# Shaping an antibody Fv against a minor capsid protein

Target, a minor capsid protein or one domain of it: MAFAILRHSKRGALMNNLMIHSCTYEAPATSDRDGNKTYGAPVELQRVRVVMELATVRNNEGEAKNDVGTLYYTPFVSSPQIIPEELARVTWQGKTYTIRKVYPCYTQGGEVVHHYEAALV

Starting Fv: VH: EVKLVESGGGLVKPGGSLKLSCAASGFSLKNGAFSWVRQTADKRLEWVASIYIIDAVLYSGSVKGRFTISRDIARNILYLQMSSLRSEDTAMYYCARNHPNNNSFDYWGQGTLVTVSA VL: DVVVTQTPLSLPVSLGDQASISCRSSQSLLDSNGNNYLEWYLQKPGQSPKLLIYKASNRASGVPDRFSGSGSGTDFTLKISRVEAEDLGVYYCFQYYYYSLTFGGGTKLEIK

A model of the two together, with the target as the first chain:
């Protein structure tokens, strides 16, 4: 269930205060004609939030047991304008993680993406 | 060459509707963020609305619920649908591109004038 | 809403003078990485606004080095070291740290 972490903001004021981190983002590796794999060029994401947790517990839905954190990205304040991708590489505070899954979160009855939650492993 | 051209302005009565267009050339509206900014006769600038990736949208409080920003990627046109117009909406309307790396308004059109008068 | 307030509203100068324009924000525009989300725009007569300075102190492409931005948090300054005729117009500061994106009221730079 996507919760409106932004719904507790005073018209965005609280959300701005929560989006205080920067990290390095590299798009998922692709293979060239010779089979070499390279990640996308490093991009500095600004105005994101990284929350590190020991694990995300889900009642028998099970898919987040090995997640070590979550990257929050919102197009409204985060830059550059990107769509976070599964299997992308994220470096934060000197440590590198892989995005396992990306959850779009909506606020207008499911029509408009308000932010993304990217599970880190 | 990067270029933004607004059109669709005109004279309209209070309570009326108007749809502004901004034709973009030299880049695609598919990727990135774009905005409408207006300037009143006293030269004050006011941000109106922005559209972001996956059509995420943000409105100033003064227009929320009355204006709708959208884009047609195939035609490369940004729109502002204005409804329930008030005299306070009288302004020169600019479209602008948000810089992809820092969200500053790095390119502006020349503007289209909207006059809301009885 | 965050308010940015410019002073002065009108700044008469002679060509060659130094000019200084102030912008004060009701809330801090500084993030934890040291970035200030404050910009300066110039609108020359008959033209649309153009970006001069982003992130408080960085000149946009093509902007002469006589323009400099400084300040942090709530207090910001735009300086023009030697005013030229092409610098005349209205200057605006702009904050984009918060969802309510707001411009200052403008400062008209004009000949004495």
């Amino acid at each position: 269930m996507a919760f409106a972490i932004l719904r507790h903001s005073k018209r965005g004021a609280l959300m701005n205060n929560l989006m205080i981190h920067s990290c390095t983002y590299e798009a998922p590796a692709t293979s060239d004609r010779d089979g070499n794999k390279t990640y996308g060029a490093p991009v500095e994401l600004q105005r994101v939030r990284v929350v590190m947790e020991l694990a995300t517990v889900r009642n028998n839905e099970g898919e987040a047991k090995n997640d070590v954190g979550t990257l929050y990205y919102t197009p409204f304040v985060s830059s550059p304008q990107i769509i976070p991708e599964e299997l992308a590489r994220v470096t934060w505070q000197g440590k590198t993680y892989t995005i396992r899954k990306v959850y779009p979160c909506y606020t207008q009855g499911g029509e408009v993406v308000h932010h993304y939650e990217a599970a880190l492993v | 060459e990067v270029k933004l051209v607004e059109s669709g302005g005109g004279l309209v009565k209070p309570g009326g509707s108007l749809k502004l267009s901004c034709a973009a050339s030299g880049f695609s509206l598919k990727n990135g963020a774009f905005s409408w900014v207006r300037q009143t006769a006293d030269k004050r600038l006011e941000w109106v609305a922005s559209i972001y990736i996956i059509d995420a949208v943000l409105y100033s409080g003064s227009v929320k619920g009355r204006f709708t920003i959208s884009r047609d990627i195939a035609r490369n046109i940004l729109y502002l649908q204005m409804s329930s117009l008030r005299s306070e909406d009288t302004a020169m309307y600019y479209c602008a591109r948000n810089h992809p790396n820092n969200n500053s308004f790095d390119y502006w059109g020349q503007g289209t004038l909207v006059t809301v008068s009885a | 809403d965050v308010v940015v307030t410019q002073t002065p509203l009108s700044l008469p100068v002679s060509l060659g003078d130094q000019a200084s324009i102030s912008c004060r924000s009701s809330q801090s525009l500084l993030d934890s990485n040291g970035n200030n989300y404050l910009e300066w725009y110039l609108q020359k007569p008959g033209q649309s606004p153009k970006l001069l300075i982003y992130k408080a102190s960085n000149r946009a492409s093509g902007v002469p080095d006589r323009f400099s931005g400084s300040g942090s948090g709530t207090d910001f300054t735009l300086k023009i070291s030697r005013v030229e005729a092409e610098d005349l117009g209205v200057y605006y500061c702009f904050q984009y740290y918060y969802y309510s994106l707001t411009f200052g009221g403008g400062t008209k730079l004009e000949i004495k």

The target site comprises a loop from P75 to I83, a partly helical stretch from R11 to I20, and nearby R47, V112, V113 and Y116. All structures and binding outcomes here come from computation, and none has been measured.

Numbering is sequential along each chain, and residues without a heavy-chain or light-chain label belong to the target. Each mutant is built from and compared with the incumbent, the best design so far.

## CDR-H3 and neighbouring loops

The starting Fv cannot be placed reliably on the target, so its contacts are unknown. Do heavy-chain P100S and N101D with light-chain N33F make the association less stable?

Yes, predicted stability falls. Placement stays uncertain, so no contact explains why.

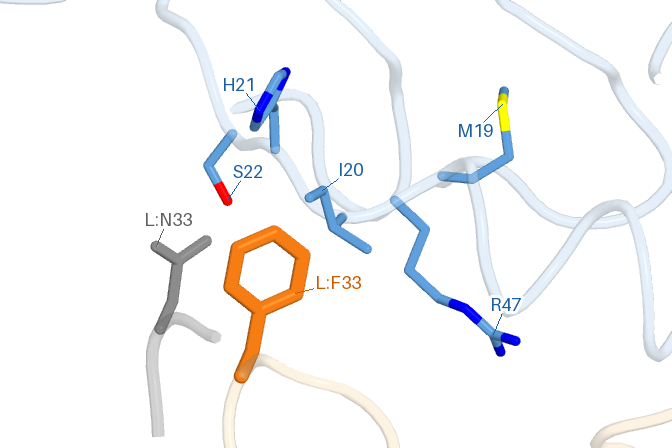
Light-chain N33F is shown near I20 and R47, with the old side chain gray, the new one orange and target residues blue. Dashes in these pictures mark polar contacts in a single prediction; a bond that most other predictions lack is treated as absent in the text.

Again starting from unknown contacts, how do heavy-chain I54G, P100M and N103H affect binding?

Very favourably: predicted binding improves greatly, and this mutant becomes the incumbent. Heavy-chain H103 hydrogen-bonds to the S78 backbone, heavy-chain M100 brushes S79 to Q81, and heavy-chain G54 grazes I83, V113 and Y116. Glycine may let CDR-H2 approach while histidine secures CDR-H3, though their contributions cannot be separated.

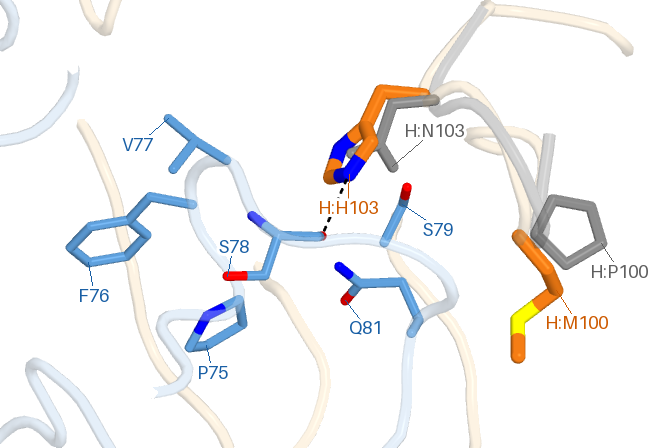
Heavy-chain N103H and P100M are shown with V77, S78, S79 and Q81.

## Around target Q81 and R47

Heavy-chain A33 rests on Q81, light-chain Y37 on R47 and light-chain Y98 on N16. Is heavy-chain A33G with light-chain Y37R and Y98S an upgrade or a downgrade?

A large predicted downgrade, with no dependable placement. Smaller side chains probably give up packing, and the arginine may repel R47.

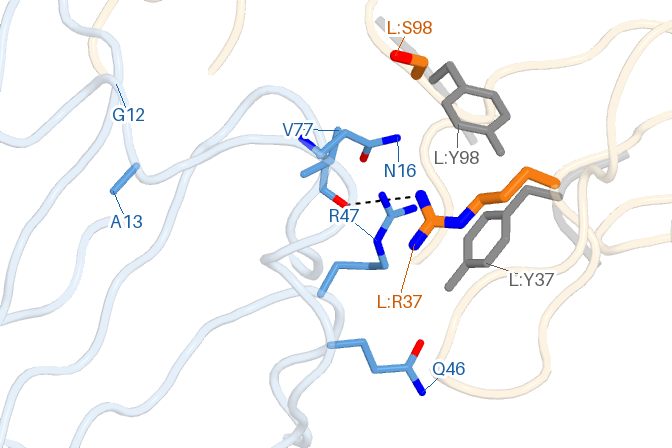
Light-chain Y98S and Y37R are shown with A13, N16 and R47.

Heavy-chain I53 nestles against P75 and Q81 to I83, its backbone hydrogen-bonding to Q81. Light-chain Y96 grazes R47, and light-chain N33 has no steady partner. Does heavy-chain I53R with light-chain N33G and Y96N destabilise the association?

Yes, sharply in the prediction, and placement becomes uncertain. A long, charged arginine may fit poorly in isoleucine's largely nonpolar niche.

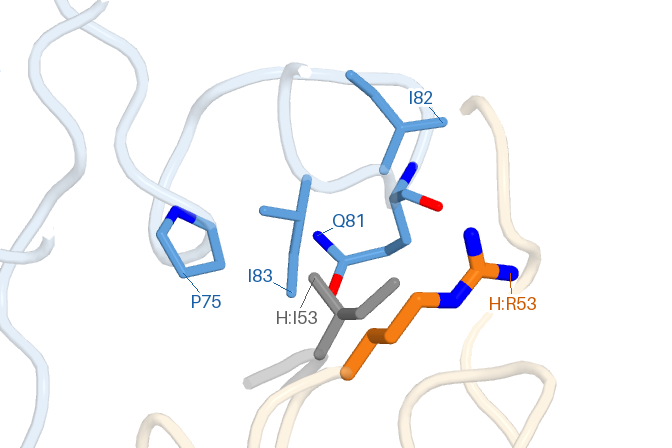
Heavy-chain I53R is overlaid on the incumbent's pose near P75 and Q81 to I83.

Heavy-chain A33 meets Q81, heavy-chain A56 meets P75 and F76, and light-chain Y96 skims R47. What is the effect of heavy-chain A33N and A56R with light-chain Y96H?

Very unfavourable: modelled binding suffers badly, and no reliable complex emerges. Larger polar groups may crowd the spots the alanines occupy.

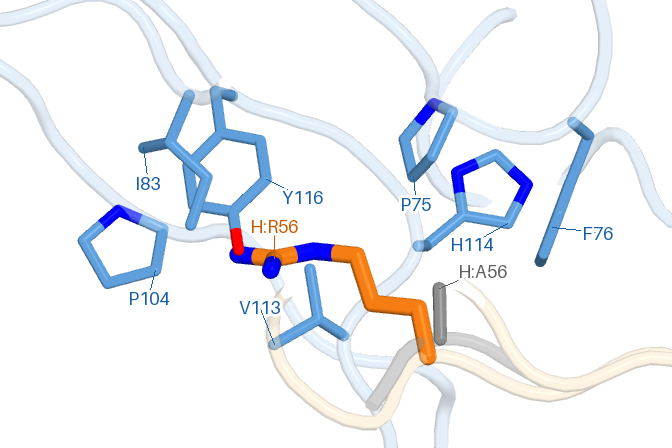
Heavy-chain A56R is overlaid on the incumbent's pose near P75, F76 and V113.

Heavy-chain Y52 lies against P75, F76 and Q81, heavy-chain H103 bonds to the S78 backbone, and light-chain Y98 touches N16. Are heavy-chain Y52L and H103F with light-chain Y98F an upgrade or a downgrade?

A steep computed downgrade, with the contacts unresolved. Phenylalanine cannot make histidine's hydrogen bond, and leucine lacks tyrosine's broad face; either loss could matter.

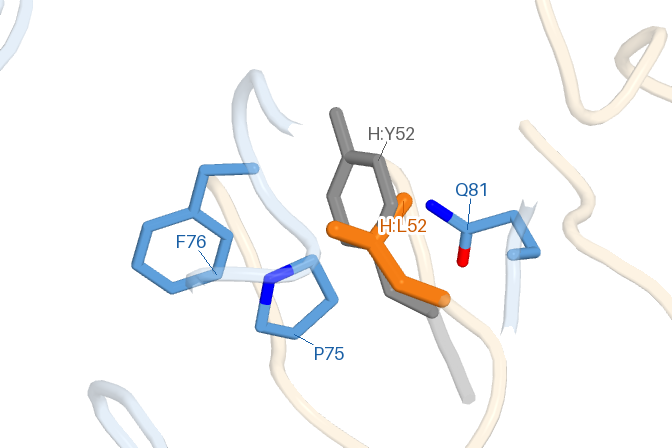
Heavy-chain Y52L is overlaid on the incumbent's pose near P75, F76 and Q81.

Heavy-chain A33 touches Q81, while light-chain Y97 leans on R47 and hydrogen-bonds to N16 through its own backbone. Do heavy-chain A33R and light-chain Y97F make the association less stable?

Yes, predicted stability drops greatly. Heavy-chain R33 still meets Q81, but light-chain F97 merely rests on N16, and heavy-chain H103 loses its bond to S78. That separate loss suggests the Fv shifts.

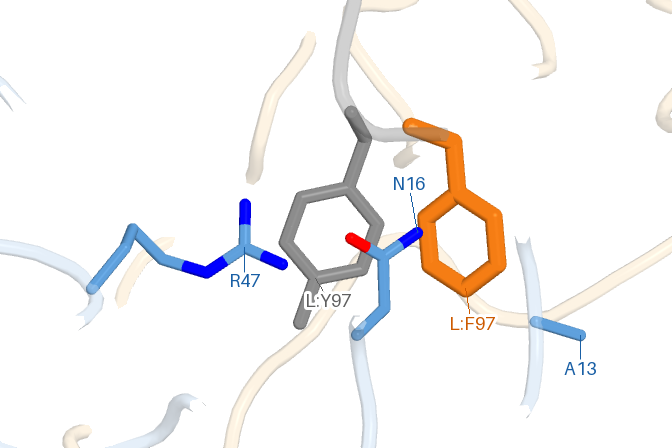
Light-chain Y97F is shown with A13, N16 and R47.

Heavy-chain V57 and L58 contact V112 and F76 respectively, and light-chain Y97 engages N16 and R47. How do heavy-chain V57T and L58D with light-chain Y97N affect binding?

Predicted binding suffers severely, and the Fv has no clear placement. Putting a water-loving carboxylate against F76 is one plausible cost.

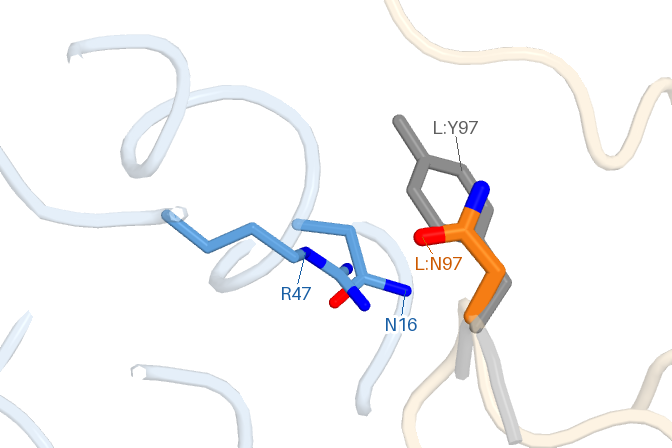
Light-chain Y97N is overlaid on the incumbent's pose near N16 and R47.

## Target F76 and the nearby helix

Heavy-chain V57 touches V112, heavy-chain M100 brushes S79 to Q81, and light-chain Y99 covers G12, F76 and V77. Are heavy-chain V57P and M100P with light-chain Y99E an upgrade or a downgrade?

A large predicted downgrade. The prolines keep their predecessors' contacts, but light-chain E99 only skims K10, G12 and M15, and heavy-chain A56 leaves P75. Lost aromatic packing or stiffer loops may be responsible.

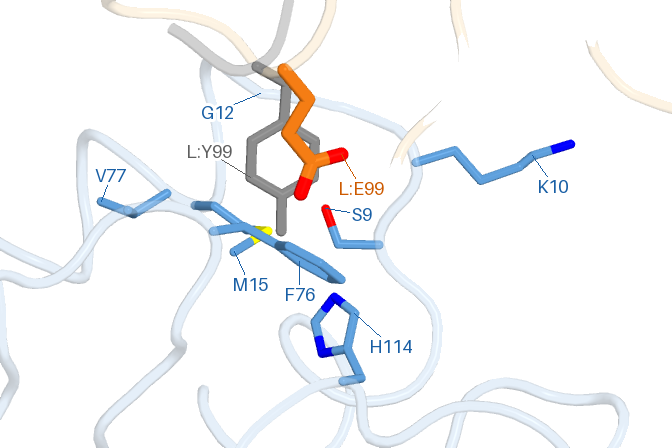
Light-chain Y99E is shown with K10, G12, M15, F76 and V77.

Heavy-chain A33 sits against Q81, heavy-chain L58 against F76 and light-chain Y37 against R47. Do heavy-chain A33I and L58S with light-chain Y37F destabilise the association?

Yes, the modelled association is far less stable. Each new residue keeps the same partner, so the contacts do not explain the drop.

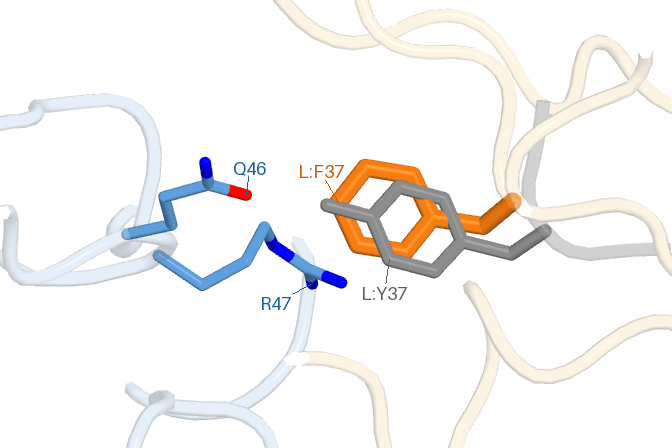
Light-chain Y37F is shown with Q46 and R47.

Heavy-chain A56 meets P75 and F76, light-chain Y97 engages N16 and R47, and light-chain Y98 touches N16. What does heavy-chain A56W with light-chain Y97S and Y98N do to binding?

The predicted effect is unfavourable. Heavy-chain W56 spreads over T74 to F76 and V113 to Y116, hydrogen-bonding to Y116. Light-chain N98 bonds to the G12 backbone and touches M15, but light-chain S97 scarcely reaches N16 and R47. Losing the tyrosines may outweigh the added contacts.

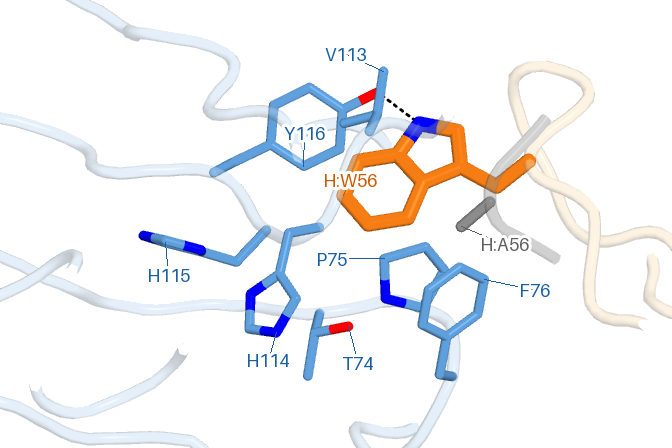
Heavy-chain A56W is shown with T74 to F76 and V113 to Y116.

Heavy-chain Y52 covers P75, F76 and Q81, and light-chain Y98 meets N16. Is heavy-chain Y52L with light-chain Y98V an upgrade or a downgrade?

A major computed downgrade, without a trustworthy placement. Both mutants carrying heavy-chain Y52L fare badly, suggesting that this ring matters, although both also alter light-chain Y98.

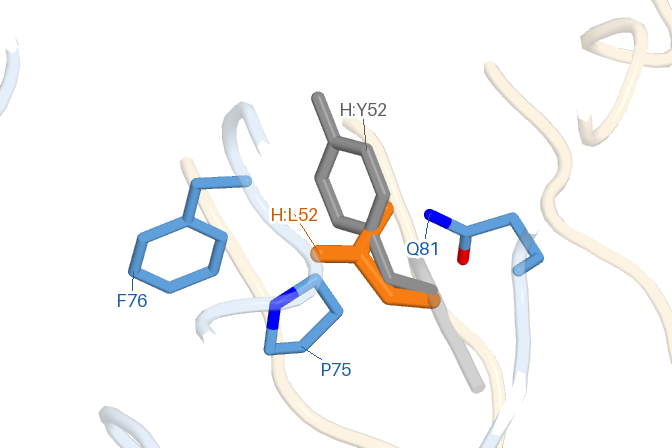
Heavy-chain Y52L is laid onto the incumbent's pose beside P75, F76 and Q81.

Light-chain Y96 grazes R47, and light-chain Y99 lies on G12, F76 and V77. Do light-chain Y96N and Y99E make the association less stable?

No, it is predicted to become more stable, and this mutant is the new incumbent. Light-chain N96 hydrogen-bonds to R11 through backbone and side chain, while light-chain E99 lightly touches K10 and R11. K10 also gains a bond to the backbone of heavy-chain V57 and contact with heavy-chain L58. An amide and an acid plausibly suit this basic patch. Each substitution also appears in an earlier losing mutant, so context seems to matter.

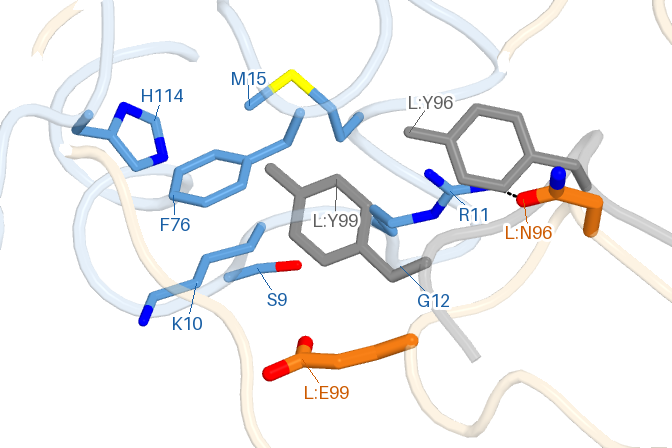
Light-chain Y99E and Y96N are shown with K10, R11, G12 and F76.

## The target loop from P75 to I83

Heavy-chain V57 bonds to K10 and touches V112, and heavy-chain H99 has no steady partner. Heavy-chain M100 now rests on Q81, their backbones hydrogen-bonded. How do heavy-chain V57I, H99N and M100N affect binding?

Favourably: predicted binding improves, and this mutant takes over as incumbent. Heavy-chain N100 meets P80 and bonds to the Q81 backbone, while heavy-chain H103 adds a bond to the V77 backbone. Heavy-chain I57 only brushes F76 and V112, and heavy-chain N99 makes no lasting contact. Better polar pairing with the loop's backbone may explain the gain.

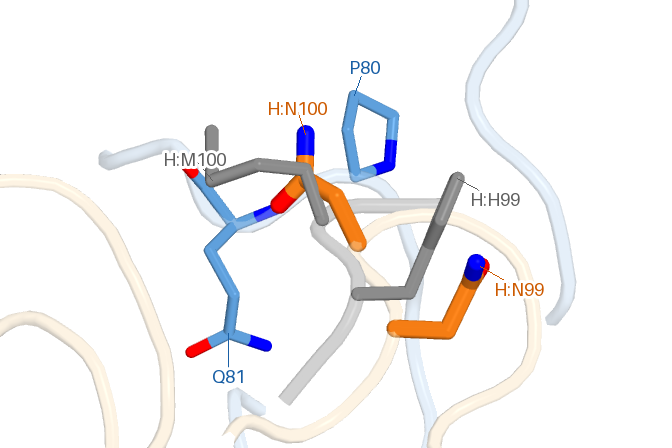
Heavy-chain M100N and H99N are shown with P80 and Q81.

Heavy-chain I57 skims F76 and V112, heavy-chain N100 holds P80 and Q81, and the backbone of heavy-chain N101 bonds to S79. Are heavy-chain I57T, N100P and N101Y an upgrade or a downgrade?

Neither; the prediction is a sideways move, and the incumbent stays. The backbones of heavy-chain T57, P100 and Y101 bond to K10, Q81 and S79 respectively, and the new tyrosine covers P80. Light-chain E99 loses R11, so gains and losses may cancel.

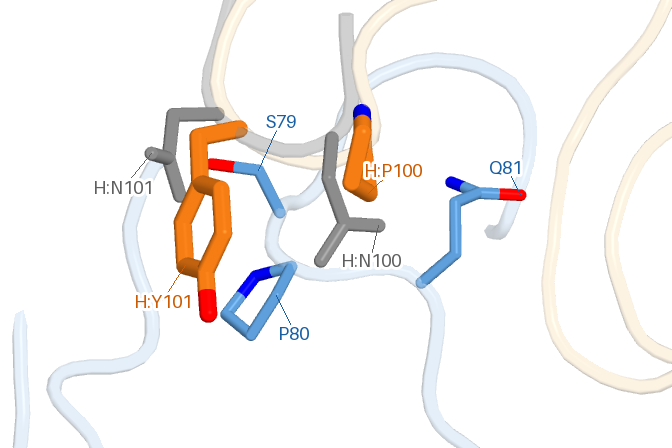
Heavy-chain N100P and N101Y are shown with S79, P80 and Q81.

Heavy-chain N100 engages P80 and Q81, heavy-chain H103 the V77 and S78 backbone, and light-chain Y97 engages N16. Do heavy-chain N100P and H103R with light-chain Y97F destabilise the association?

Yes, computed stability declines. Heavy-chain P100 holds Q81, but heavy-chain R103 bonds to the P75 and F76 backbone instead, and light-chain F97 switches to R47. Light-chain S32 replaces light-chain N33 in bonding to I20, light-chain K55 bonds to Q46, and light-chain E99 loses R11. The rearranged interface may fit less well, but no single cause stands out.

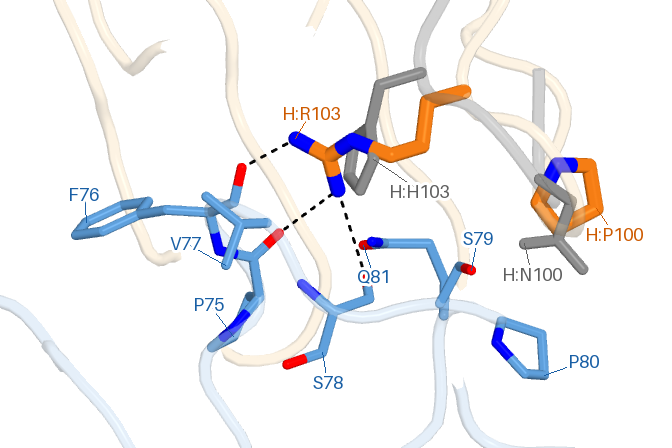
Heavy-chain H103R and N100P are shown with P75 to Q81.

Heavy-chain I53 contacts P75 and Q81 to I83, heavy-chain N101 bonds to S79, and light-chain Y37 leans on R47. What is the effect of heavy-chain I53F and N101K with light-chain Y37F?

Strongly unfavourable for predicted binding. Heavy-chain F53 loses P75 while the other contacts persist, which hardly explains so large a drop. The ring may fit poorly, or the hydroxyl of light-chain Y37 may matter.

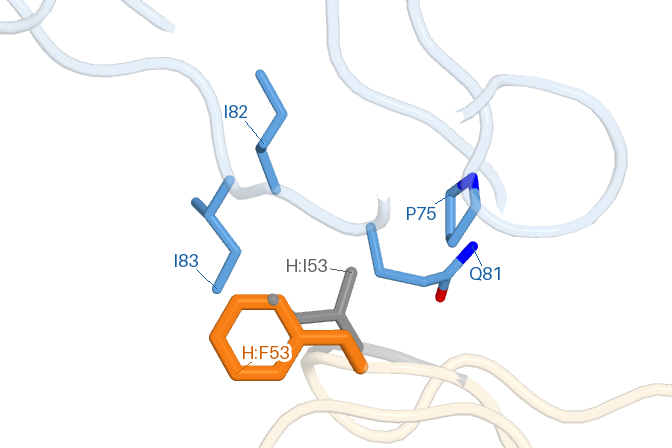
Heavy-chain I53F is shown with P75 and Q81 to I83.

## The whole interface

The best design carries heavy-chain I54G, V57I, H99N, P100N and N103H with light-chain Y96N and Y99E. It is confidently placed and predicted to bind far better than the start.

Final Fv: VH: EVKLVESGGGLVKPGGSLKLSCAASGFSLKNGAFSWVRQTADKRLEWVASIYIGDAILYSGSVKGRFTISRDIARNILYLQMSSLRSEDTAMYYCARNNNNNHSFDYWGQGTLVTVSA VL: DVVVTQTPLSLPVSLGDQASISCRSSQSLLDSNGNNYLEWYLQKPGQSPKLLIYKASNRASGVPDRFSGSGSGTDFTLKISRVEAEDLGVYYCFQNYYESLTFGGGTKLEIK

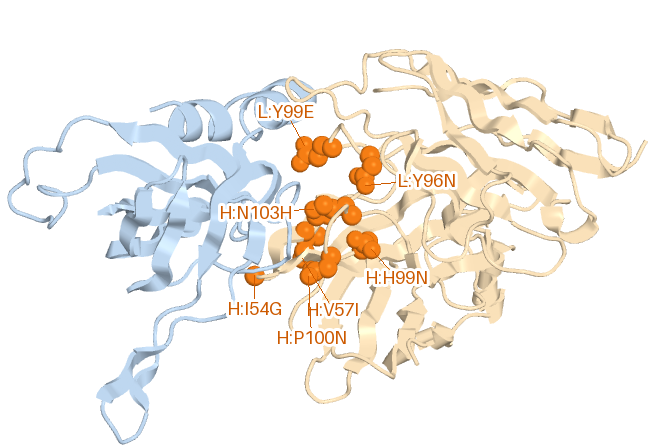
The final complex shows the target in pale blue, the binder in pale orange and side chains that differ from the start as orange spheres.

Against P75, F76 and Q81 to I83, the predictions favour aromatic heavy-chain Y52 and aliphatic heavy-chain I53 and L58, with small residues at heavy-chain 33, 54 and 56. Along that loop's backbone they favour hydrogen-bonding side chains, namely heavy-chain H103 and N100, although proline is tolerated at the latter position in one combination. They also favour light-chain Y37 against R47, light-chain Y97 and Y98 against the helix, and light-chain N96 with E99 near R11. Light-chain S32 and N33 complete the interface at I20.

The predictions argue against enlarging the heavy-chain alanines at the interface, putting charge on CDR-H2's nonpolar contacts, or replacing the tyrosines just named. Because every mutant combines substitutions, these preferences are inferences about positions that are never tested alone.